User: The target is an ImmA/IrrE family metallo-endopeptidase from Thermomicrobia.

Target sequence: MGGLPSIAGTALAEFIRRHRAHDTVPVPVIDIAEREGWEIEFRSDLGKIRGISGVYRGVKLMWINALLPLEEQRAVVAHELGHWLNGDQRVIELCQHGSFAYLWDRKLERQATLTGACLLVPSWAIREYQTIEAIAAACAVPPWLVKMRLGLV

Starting nanobody: QVQLVESGGGLVQAGGSLRLSCAASGRTSSIYEIGWFRQAPGKEREIVGAIHLQYGIKYYADSVRGRVTISRDYAQNTVYLQMNSLKPEDTAVYYCAAVVRPIKHLGFAPEQYDYWGQGTQVTVSS

Computed backbone of the complex, before any changes:
């Protein structure tokens, strides 16, 4: 029980119920994000940036680093959704040179990742599978995300 | 043990749209990824876009970004390439291809794909 976040009565819990997100694993997180109105682009030109999301000219835009392993890309989508579910104020300003400006806060980043981990790794999957590796494989997420989900990092 | 058949190619005016189909048969449950490639005369075969069938992750090459969309019909084992705002430089033979092994990254190069269709010609007139 220690280290597992409660999702009861939260925006995340309502989001999971609305999309039936935890009916099966892997959670169809890209489909869910698109149903929520996100325009997702998987880009190869982001350098070291793993992902960015925000509202630009009224459009919910999400850019994900296509050079990451596929399970990492899934984790990044969930992380970006986590920001929006947590109510984080994210404003993306695209400059003429393609650079981005937004508020950054390490605590907000960790909380977004924890929200994303709860989205991608259902409690029943933790009970069903025996090891971090088995949970990660079933949920199609990196093992480090499972460790965060379990409160071990 | 996977067969892929493209259809939907043809002649279209610049600015027009076309939807290509990639119908898969055989051991279709072994397919992890479908990629769309094109080859213009005298050029190397290049990626147009790809989709991971389980995760729904989609990639589009920069030259077509914003103008193409990959979608699929689970019931028909068919993947579509919707192309809009077509330009004469989009003229090429278009191929679909499949990866039938577990992957950690989408394949961007033709050498990463296991099975190929025969191709369908798309010609965009000015």
């Amino acid at each position: 029980m220690g280290g597992l976040p409660s999702i009861a009565g939260t925006a995340l819990a309502e989001f999971i119920r609305r999309h039936r997100a935890h009916d099966t694993v892997p959670v169809p997180v890209i489909d869910i994000a698109e149903r929520e109105g996100w325009e997702i682009e998987f880009r190869s030109d982001l350098g070291k940036i793993r992902g960015i999301s925000g509202v630009y000219r009224g459009v919910k835009l999400m850019w994900i680093n296509a050079l990451l392993p596929l399970e990492e890309q899934r984790a990044v989508v969930a992380h970006e959704l986590g920001h929006w579910l947590n109510g984080d104020q994210r404003v993306i300003e695209l400059c003429q040179h393609g650079s981005f400006a937004y508020l950054w806060d390490r605590k907000l980043e960790r909380q977004a990742t924890l929200t994303g981990a709860c989205l991608l790794v259902p409690s029943w999957a933790i009970r069903e599978y025996q090891t971090i590796e088995a949970i990660a494989a079933a949920c199609a997420v990196p093992p480090w995300l499972v460790k965060m989900r379990l409160g071990l990092v | 043990q996977v067969q892929l058949v493209e259809s939907g190619g043809g002649l279209v005016q610049a600015g027009g749209s076309l939807r290509l189909s990639c119908a898969a048969s055989g051991r279709t449950s072994s397919i992890y990824e479908i990629g769309w490639f094109r080859q213009a005369p005298g050029k190397e075969r290049e990626i147009v876009g790809a989709i991971h069938l389980q995760y729904g992750i989609k990639y589009y090459a920069d030259s077509v970004r914003g103008r193409v969309t990959i979608s699929r019909d689970y019931a028909q084992n068919t993947v579509y390439l919707q192309m809009n705002s077509l330009k004469p430089e989009d003229t090429a033979v278009y191929y679909c291809a499949a990866v039938v092994r577990p992957i950690k990254h989408l394949g961007f190069a033709p050498e990463q794909y296991d099975y190929w269709g025969q191709g369908t010609q798309v010609t965009v007139s000015s």

All effects discussed here are judged at the interface of computationally predicted structures, so neither structures nor outcomes are measured.

With each chain numbered sequentially, is binding preserved in the binder's H52V mutant?

Model: No, predicted binding is greatly reduced. In the starting design, our reference, CDR2 residue His52 rests against the target's Leu70. With valine, no reliable binding pose emerges, perhaps because the shorter side chain cannot cover that leucine.

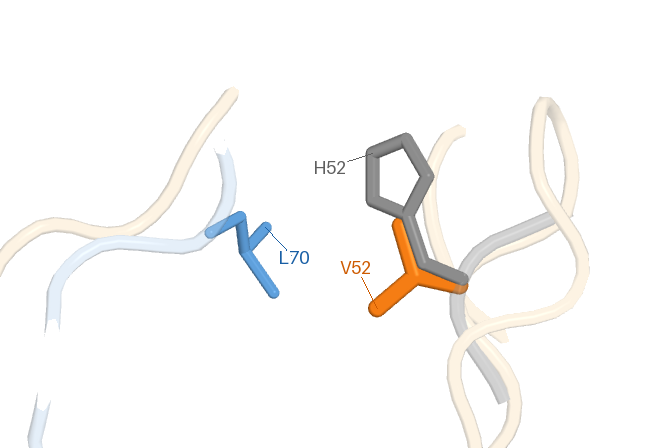
H52V overlaid on the reference pose near target Leu70, with the old side chain gray, the new one orange and the target's residues blue. The close-ups each come from a single predicted structure, whose polar contacts are dashed; some don't hold up in repeat predictions, and the text doesn't count them.

User: Is binding preserved, improved, or reduced following Y55E, I57M and Y59R together?

Model: Sharply reduced, in the prediction. In the reference CDR2, Tyr55 meets target Leu70, Arg74 and Ala140 and hydrogen-bonds to Glu71. Binder Ile57 nestles among target Ile30, Phe42, Leu70 and Gln73, while binder Tyr59 lies against target Ser44 and Ala66. The mutant has no dependable placement. Trading two rings for charges plausibly spoils this packing, but no single substitution can be blamed.

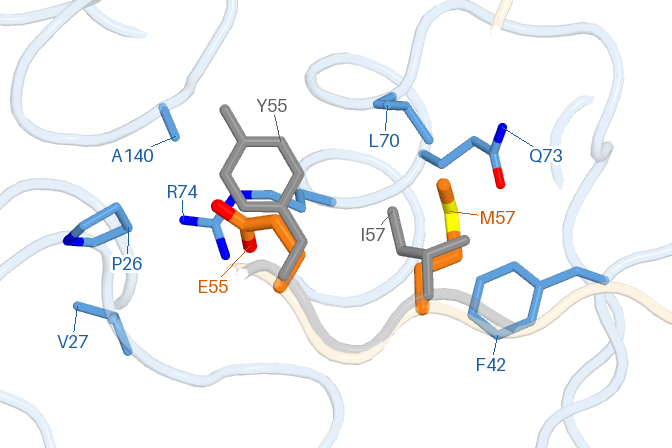
Y55E and I57M overlaid on the reference pose, with target Phe42, Leu70, Gln73, Arg74 and Ala140.

User: Should I expect K58L to boost binding?

Model: No, expect a steep decline. Lys58 in CDR2 only grazes target Glu34 and Phe42, yet the leucine mutant cannot be placed with confidence. Such faint contacts do not explain the loss.

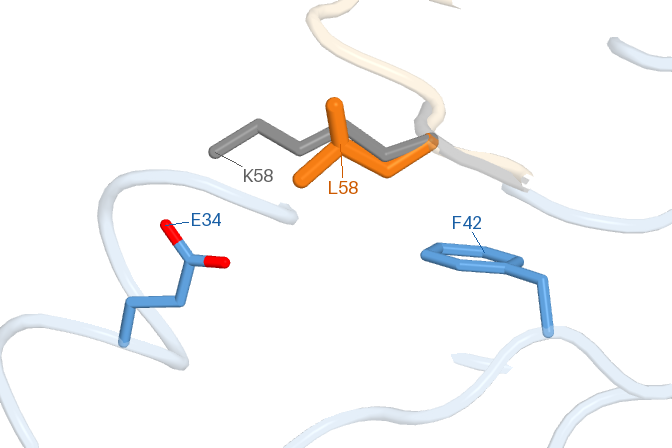
K58L overlaid on the reference pose beside target Glu34 and Phe42.

User: If Y55K were adopted, would it be worth keeping?

Model: No, computed binding falls heavily, and the pose becomes uncertain. Although lysine could in principle pair with target Glu71, it probably cannot replace the broad ring that lies against target Leu70, Arg74 and Ala140.

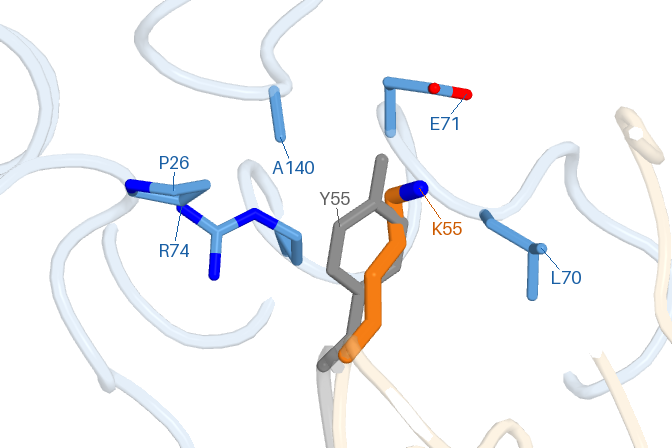
Y55K with target Leu70, Glu71, Arg74 and Ala140.

User: Is H52D likely to make the binder stickier?

Model: No, it is predicted to be far less sticky, with no convincing pose. Aspartate puts a negative charge where histidine meets the target's nonpolar Leu70. Like valine, it is also shorter and lacks a ring, which may be the shared problem.

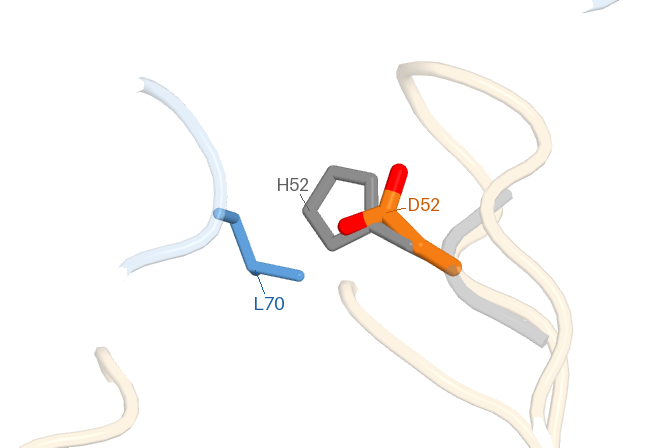
H52D overlaid on the reference pose beside target Leu70.

User: Choose one label for I103S: beneficial, detrimental, or neutral.

Model: Detrimental, and strongly so in the prediction. Ile103 in CDR3 also presses against target Leu70. Small, polar serine leaves no trustworthy pose, suggesting that this leucine needs nonpolar cover from both loops.

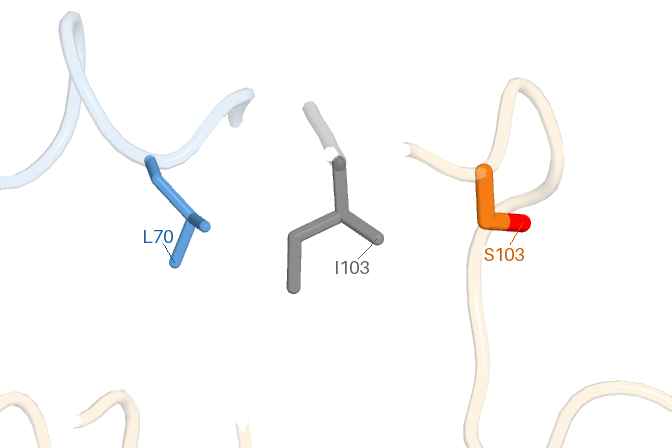
I103S overlaid on the reference pose beside target Leu70.

User: Is binding preserved in the H105W mutant?

Model: Yes, predicted binding is essentially preserved. His105 in CDR3 touches target Pro69. Tryptophan keeps that contact, reaches target Leu68 and hydrogen-bonds to the backbone of target Leu67, while binder Arg65 stops packing against target Arg43. The exchange brings no clear gain, so the reference stays.

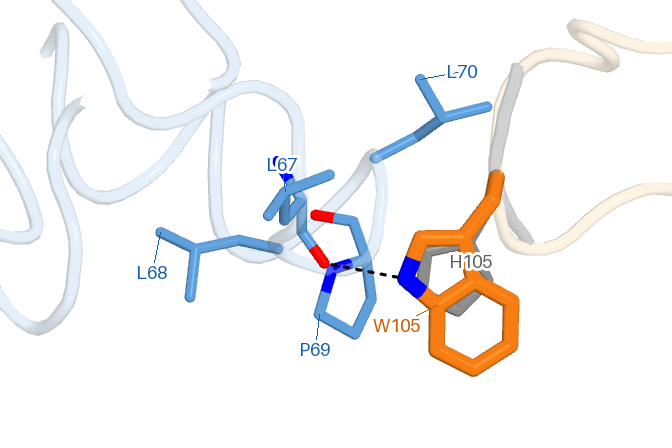
H105W with target Leu67, Leu68, Pro69 and Leu70.

User: Is binding preserved, improved, or reduced following H105Y?

Model: Improved, as modelled. Tyrosine extends histidine's contact with target Pro69 to Leu68, and binder Lys104 now also leans on that proline. A larger ring seems to suit this nonpolar loop, though tryptophan shows that size alone is not enough. This mutant becomes the reference.

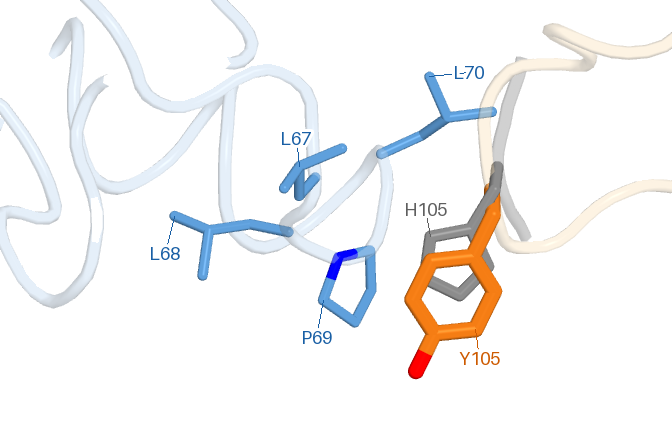
H105Y with target Leu67, Leu68, Pro69 and Leu70.

User: On this reference, should I expect H52V to boost binding?

Model: No, expect a large decline again. Without binder His52 against target Leu70, the pose is once more unresolved. The new CDR3 tyrosine apparently cannot compensate.

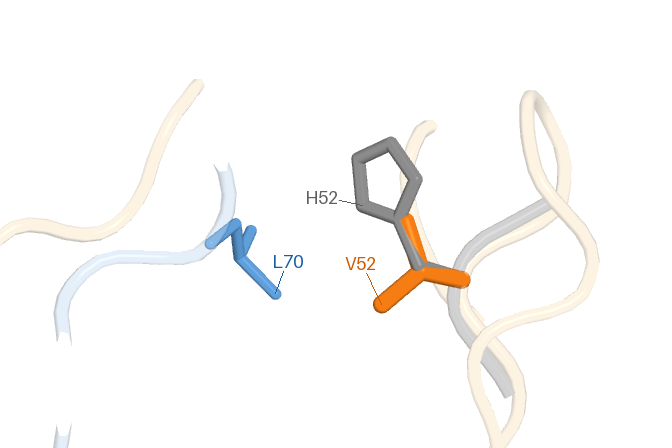
H52V overlaid on the reference pose beside target Leu70.

User: Would H52V, Q54V and Y105I together be worth keeping?

Model: No, predicted binding drops severely. In the reference, binder His52 meets target Leu70, binder Gln54 brushes target Pro26, and binder Tyr105 covers target Leu68 and Pro69. The mutant has no reliable pose. H52V does that much alone, so the effects of the other two remain unknown.

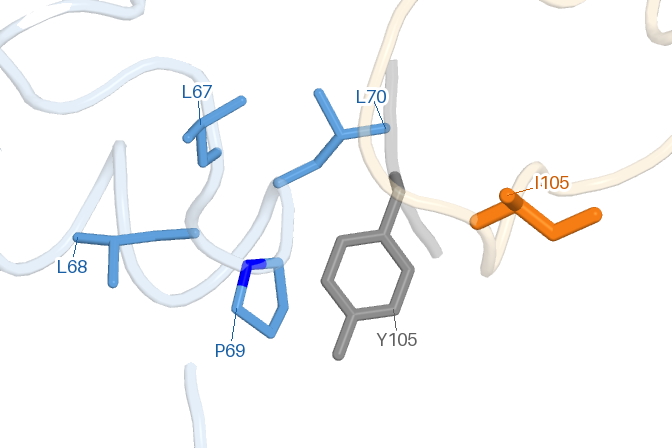
Y105I overlaid on the reference pose with target Leu67, Leu68, Pro69 and Leu70.

User: Is Y59V likely to make the binder stickier?

Model: No, predicted stickiness is about unchanged. Binder Tyr59 lies against target Ser44 and Ala66, hydrogen-bonding to the serine, whereas valine only skims target Phe42 and Ala66. Binder Phe108 also loses target Leu67. In return, binder Gln54 settles against target Pro26, and binder Lys58 and Arg72 form salt bridges with target Glu34 and Asp31, respectively. These shifts may cancel out, and the reference keeps tyrosine.

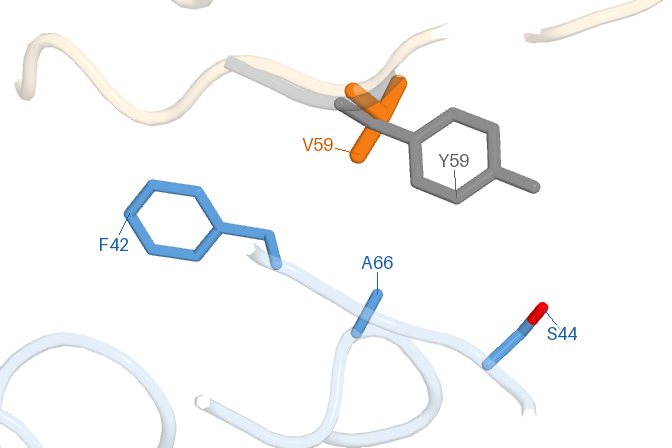
Y59V with target Phe42, Ser44 and Ala66.

User: Choose one label for K58Y: beneficial, detrimental, or neutral.

Model: Detrimental, by a wide computed margin. Both side chains only brush target Phe42, but with tyrosine, neighbouring binder Ile57 loses target Ile30. The ring may disturb CDR2's seating, although that is a small visible change for so large a drop.

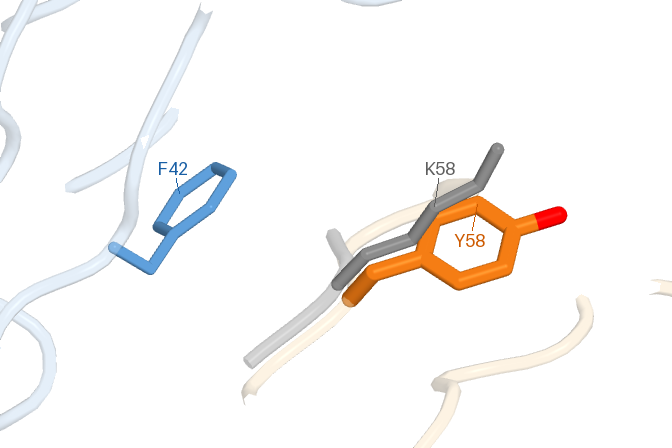
K58Y beside target Phe42.

User: Is binding preserved in the G56N mutant?

Model: Preserved and improved, the prediction says. Gly56 in CDR2 hardly reaches target Ile30. Asparagine sits against it and hydrogen-bonds to target Asp31 and Glu34, while binder Lys58 gains a salt bridge to that glutamate. An amide that donates hydrogen bonds seems well matched to this acidic helix. G56N joins H105Y in the reference.

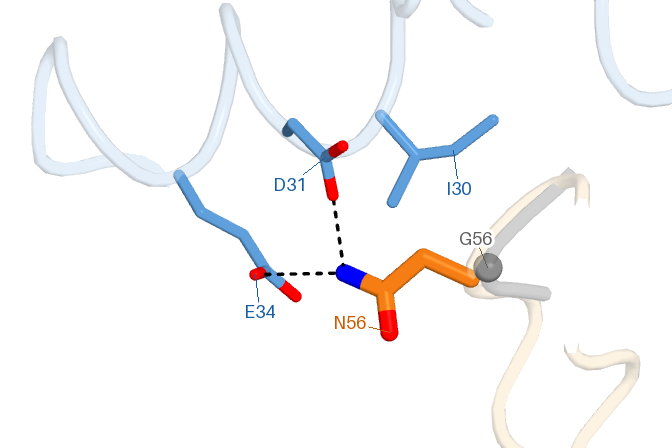
G56N with target Ile30, Asp31 and Glu34.

User: Is binding preserved, improved, or reduced following F108Y?

Model: Reduced, as computed. Phe108 in CDR3 rests on target Ala66 and Leu67, and tyrosine swaps this packing for a hydrogen bond to that alanine's backbone. Binder Tyr59 also loses its hydrogen bond to target Ser44. These losses appear to outweigh both the new bond and the easing of a like-charge approach between binder Asp62 and target Asp45.

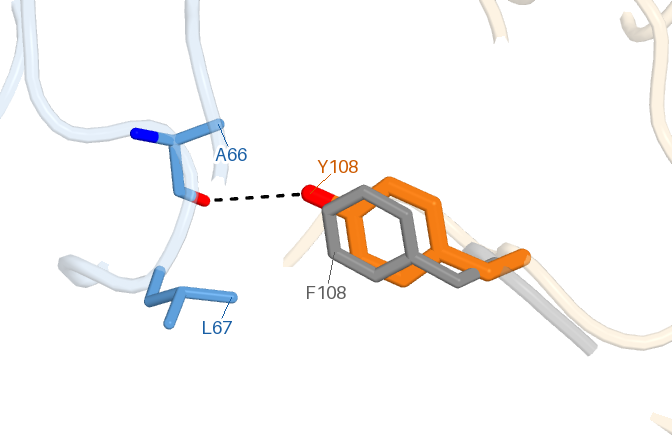
F108Y with target Ala66 and Leu67.

User: Should I expect Q54P, V100T and K104E together to boost binding?

Model: Yes, a boost is predicted. Binder position 54 gives up its faint touch on target Pro26, and binder position 100 has no lasting target contact before or after. Binder Glu104, like the lysine, leans on target Pro69 and shares a backbone-to-backbone hydrogen bond with target Leu70. The visible gain is at binder Tyr55, which packs against target Glu71 and recovers the hydrogen bond seen in the starting design. Proline might steady CDR2, but no substitution can be credited separately. All three enter the reference.

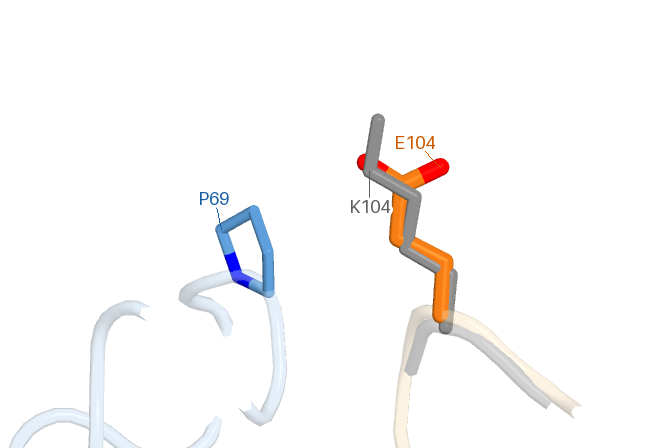
K104E beside target Pro69.

User: If Y59V, Y105F and F108I were adopted, would they be worth keeping?

Model: No, modelled binding declines greatly. Binder Val59 loses tyrosine's hold on target Ser44 and only grazes Phe42 and Ala66. Binder Phe105 keeps target Leu68 and Pro69 but not Leu67, which the reference tyrosine now reaches. Binder Ile108 gives up target Ala66 and Leu67. The pose shifts, parting binder Leu106 from target Leu70 and loosening the framework's approach to target Arg43 and Asp45. Since Y59V alone is neutral on an earlier reference, the other substitutions or the combination may be responsible.

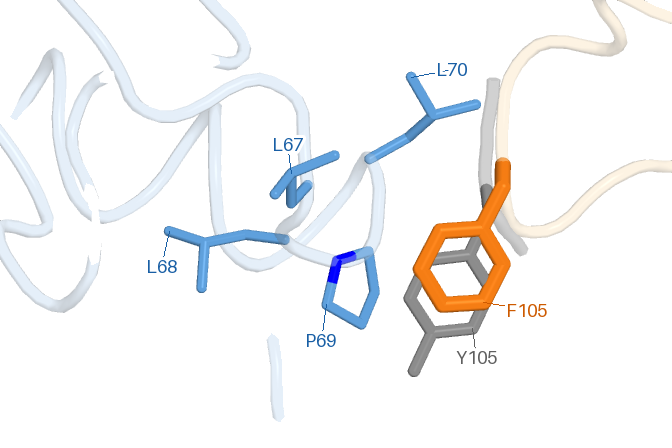
Y105F with target Leu67, Leu68, Pro69 and Leu70.

User: Is K58M likely to make the binder stickier?

Model: No, expect it to be much less sticky, with no settled pose. Uncharged methionine cannot keep lysine's salt bridge to target Glu34. However, leucine and tyrosine also fare badly on references lacking that bridge, so it cannot be the whole explanation.

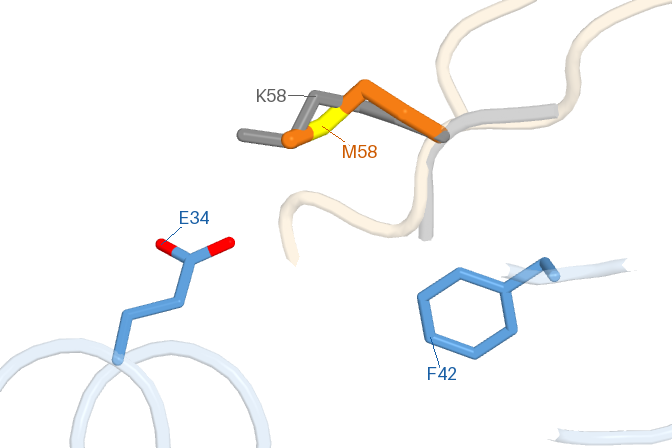
K58M overlaid on the reference pose beside target Glu34 and Phe42.

User: Which design is best overall?

Model: The one carrying Q54P, G56N, V100T, K104E and H105Y. Its predicted binding is far better than the starting design's, and its interface is modelled with confidence.

Final sequence: QVQLVESGGGLVQAGGSLRLSCAASGRTSSIYEIGWFRQAPGKEREIVGAIHLPYNIKYYADSVRGRVTISRDYAQNTVYLQMNSLKPEDTAVYYCAAVTRPIEYLGFAPEQYDYWGQGTQVTVSS

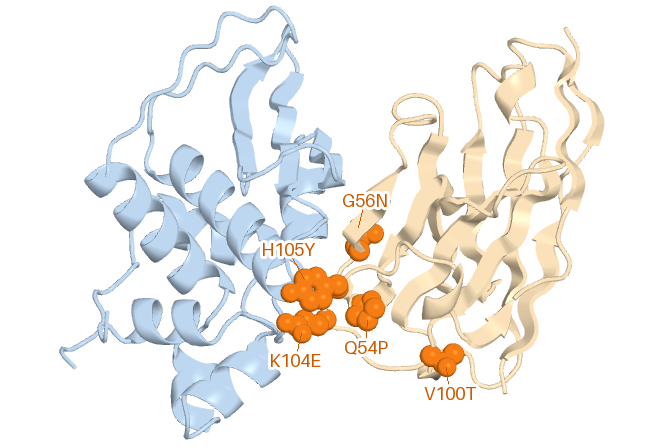
The whole final complex, with the target pale blue, the binder pale orange and side chains that differ from the start as orange spheres.

User: What does this target want from a binder?

Model: The predictions favor surrounding target Leu70 with rings and nonpolar side chains, here binder His52, Tyr55, Ile57, Ile103 and Leu106, plus a backbone hydrogen bond from position 104 that either lysine or glutamate supplies. Along the target loop from Ala66 to Pro69, they favor aromatic packing from binder Tyr105 and Phe108. Facing target Asp31 and Glu34, they favor a hydrogen-bond donor and a positive charge, binder Asn56 and Lys58. Binder position 59 is more tolerant, accepting valine as a lone substitution, while Pro54, Thr100 and Glu104 are supported only as a set.

On the binder, the predictions argue against shrinking His52 or Ile103, putting a charge in place of Tyr55, adding a hydroxyl to Phe108, or exchanging Lys58 for a hydrophobic or aromatic residue, even where it seems to touch very little.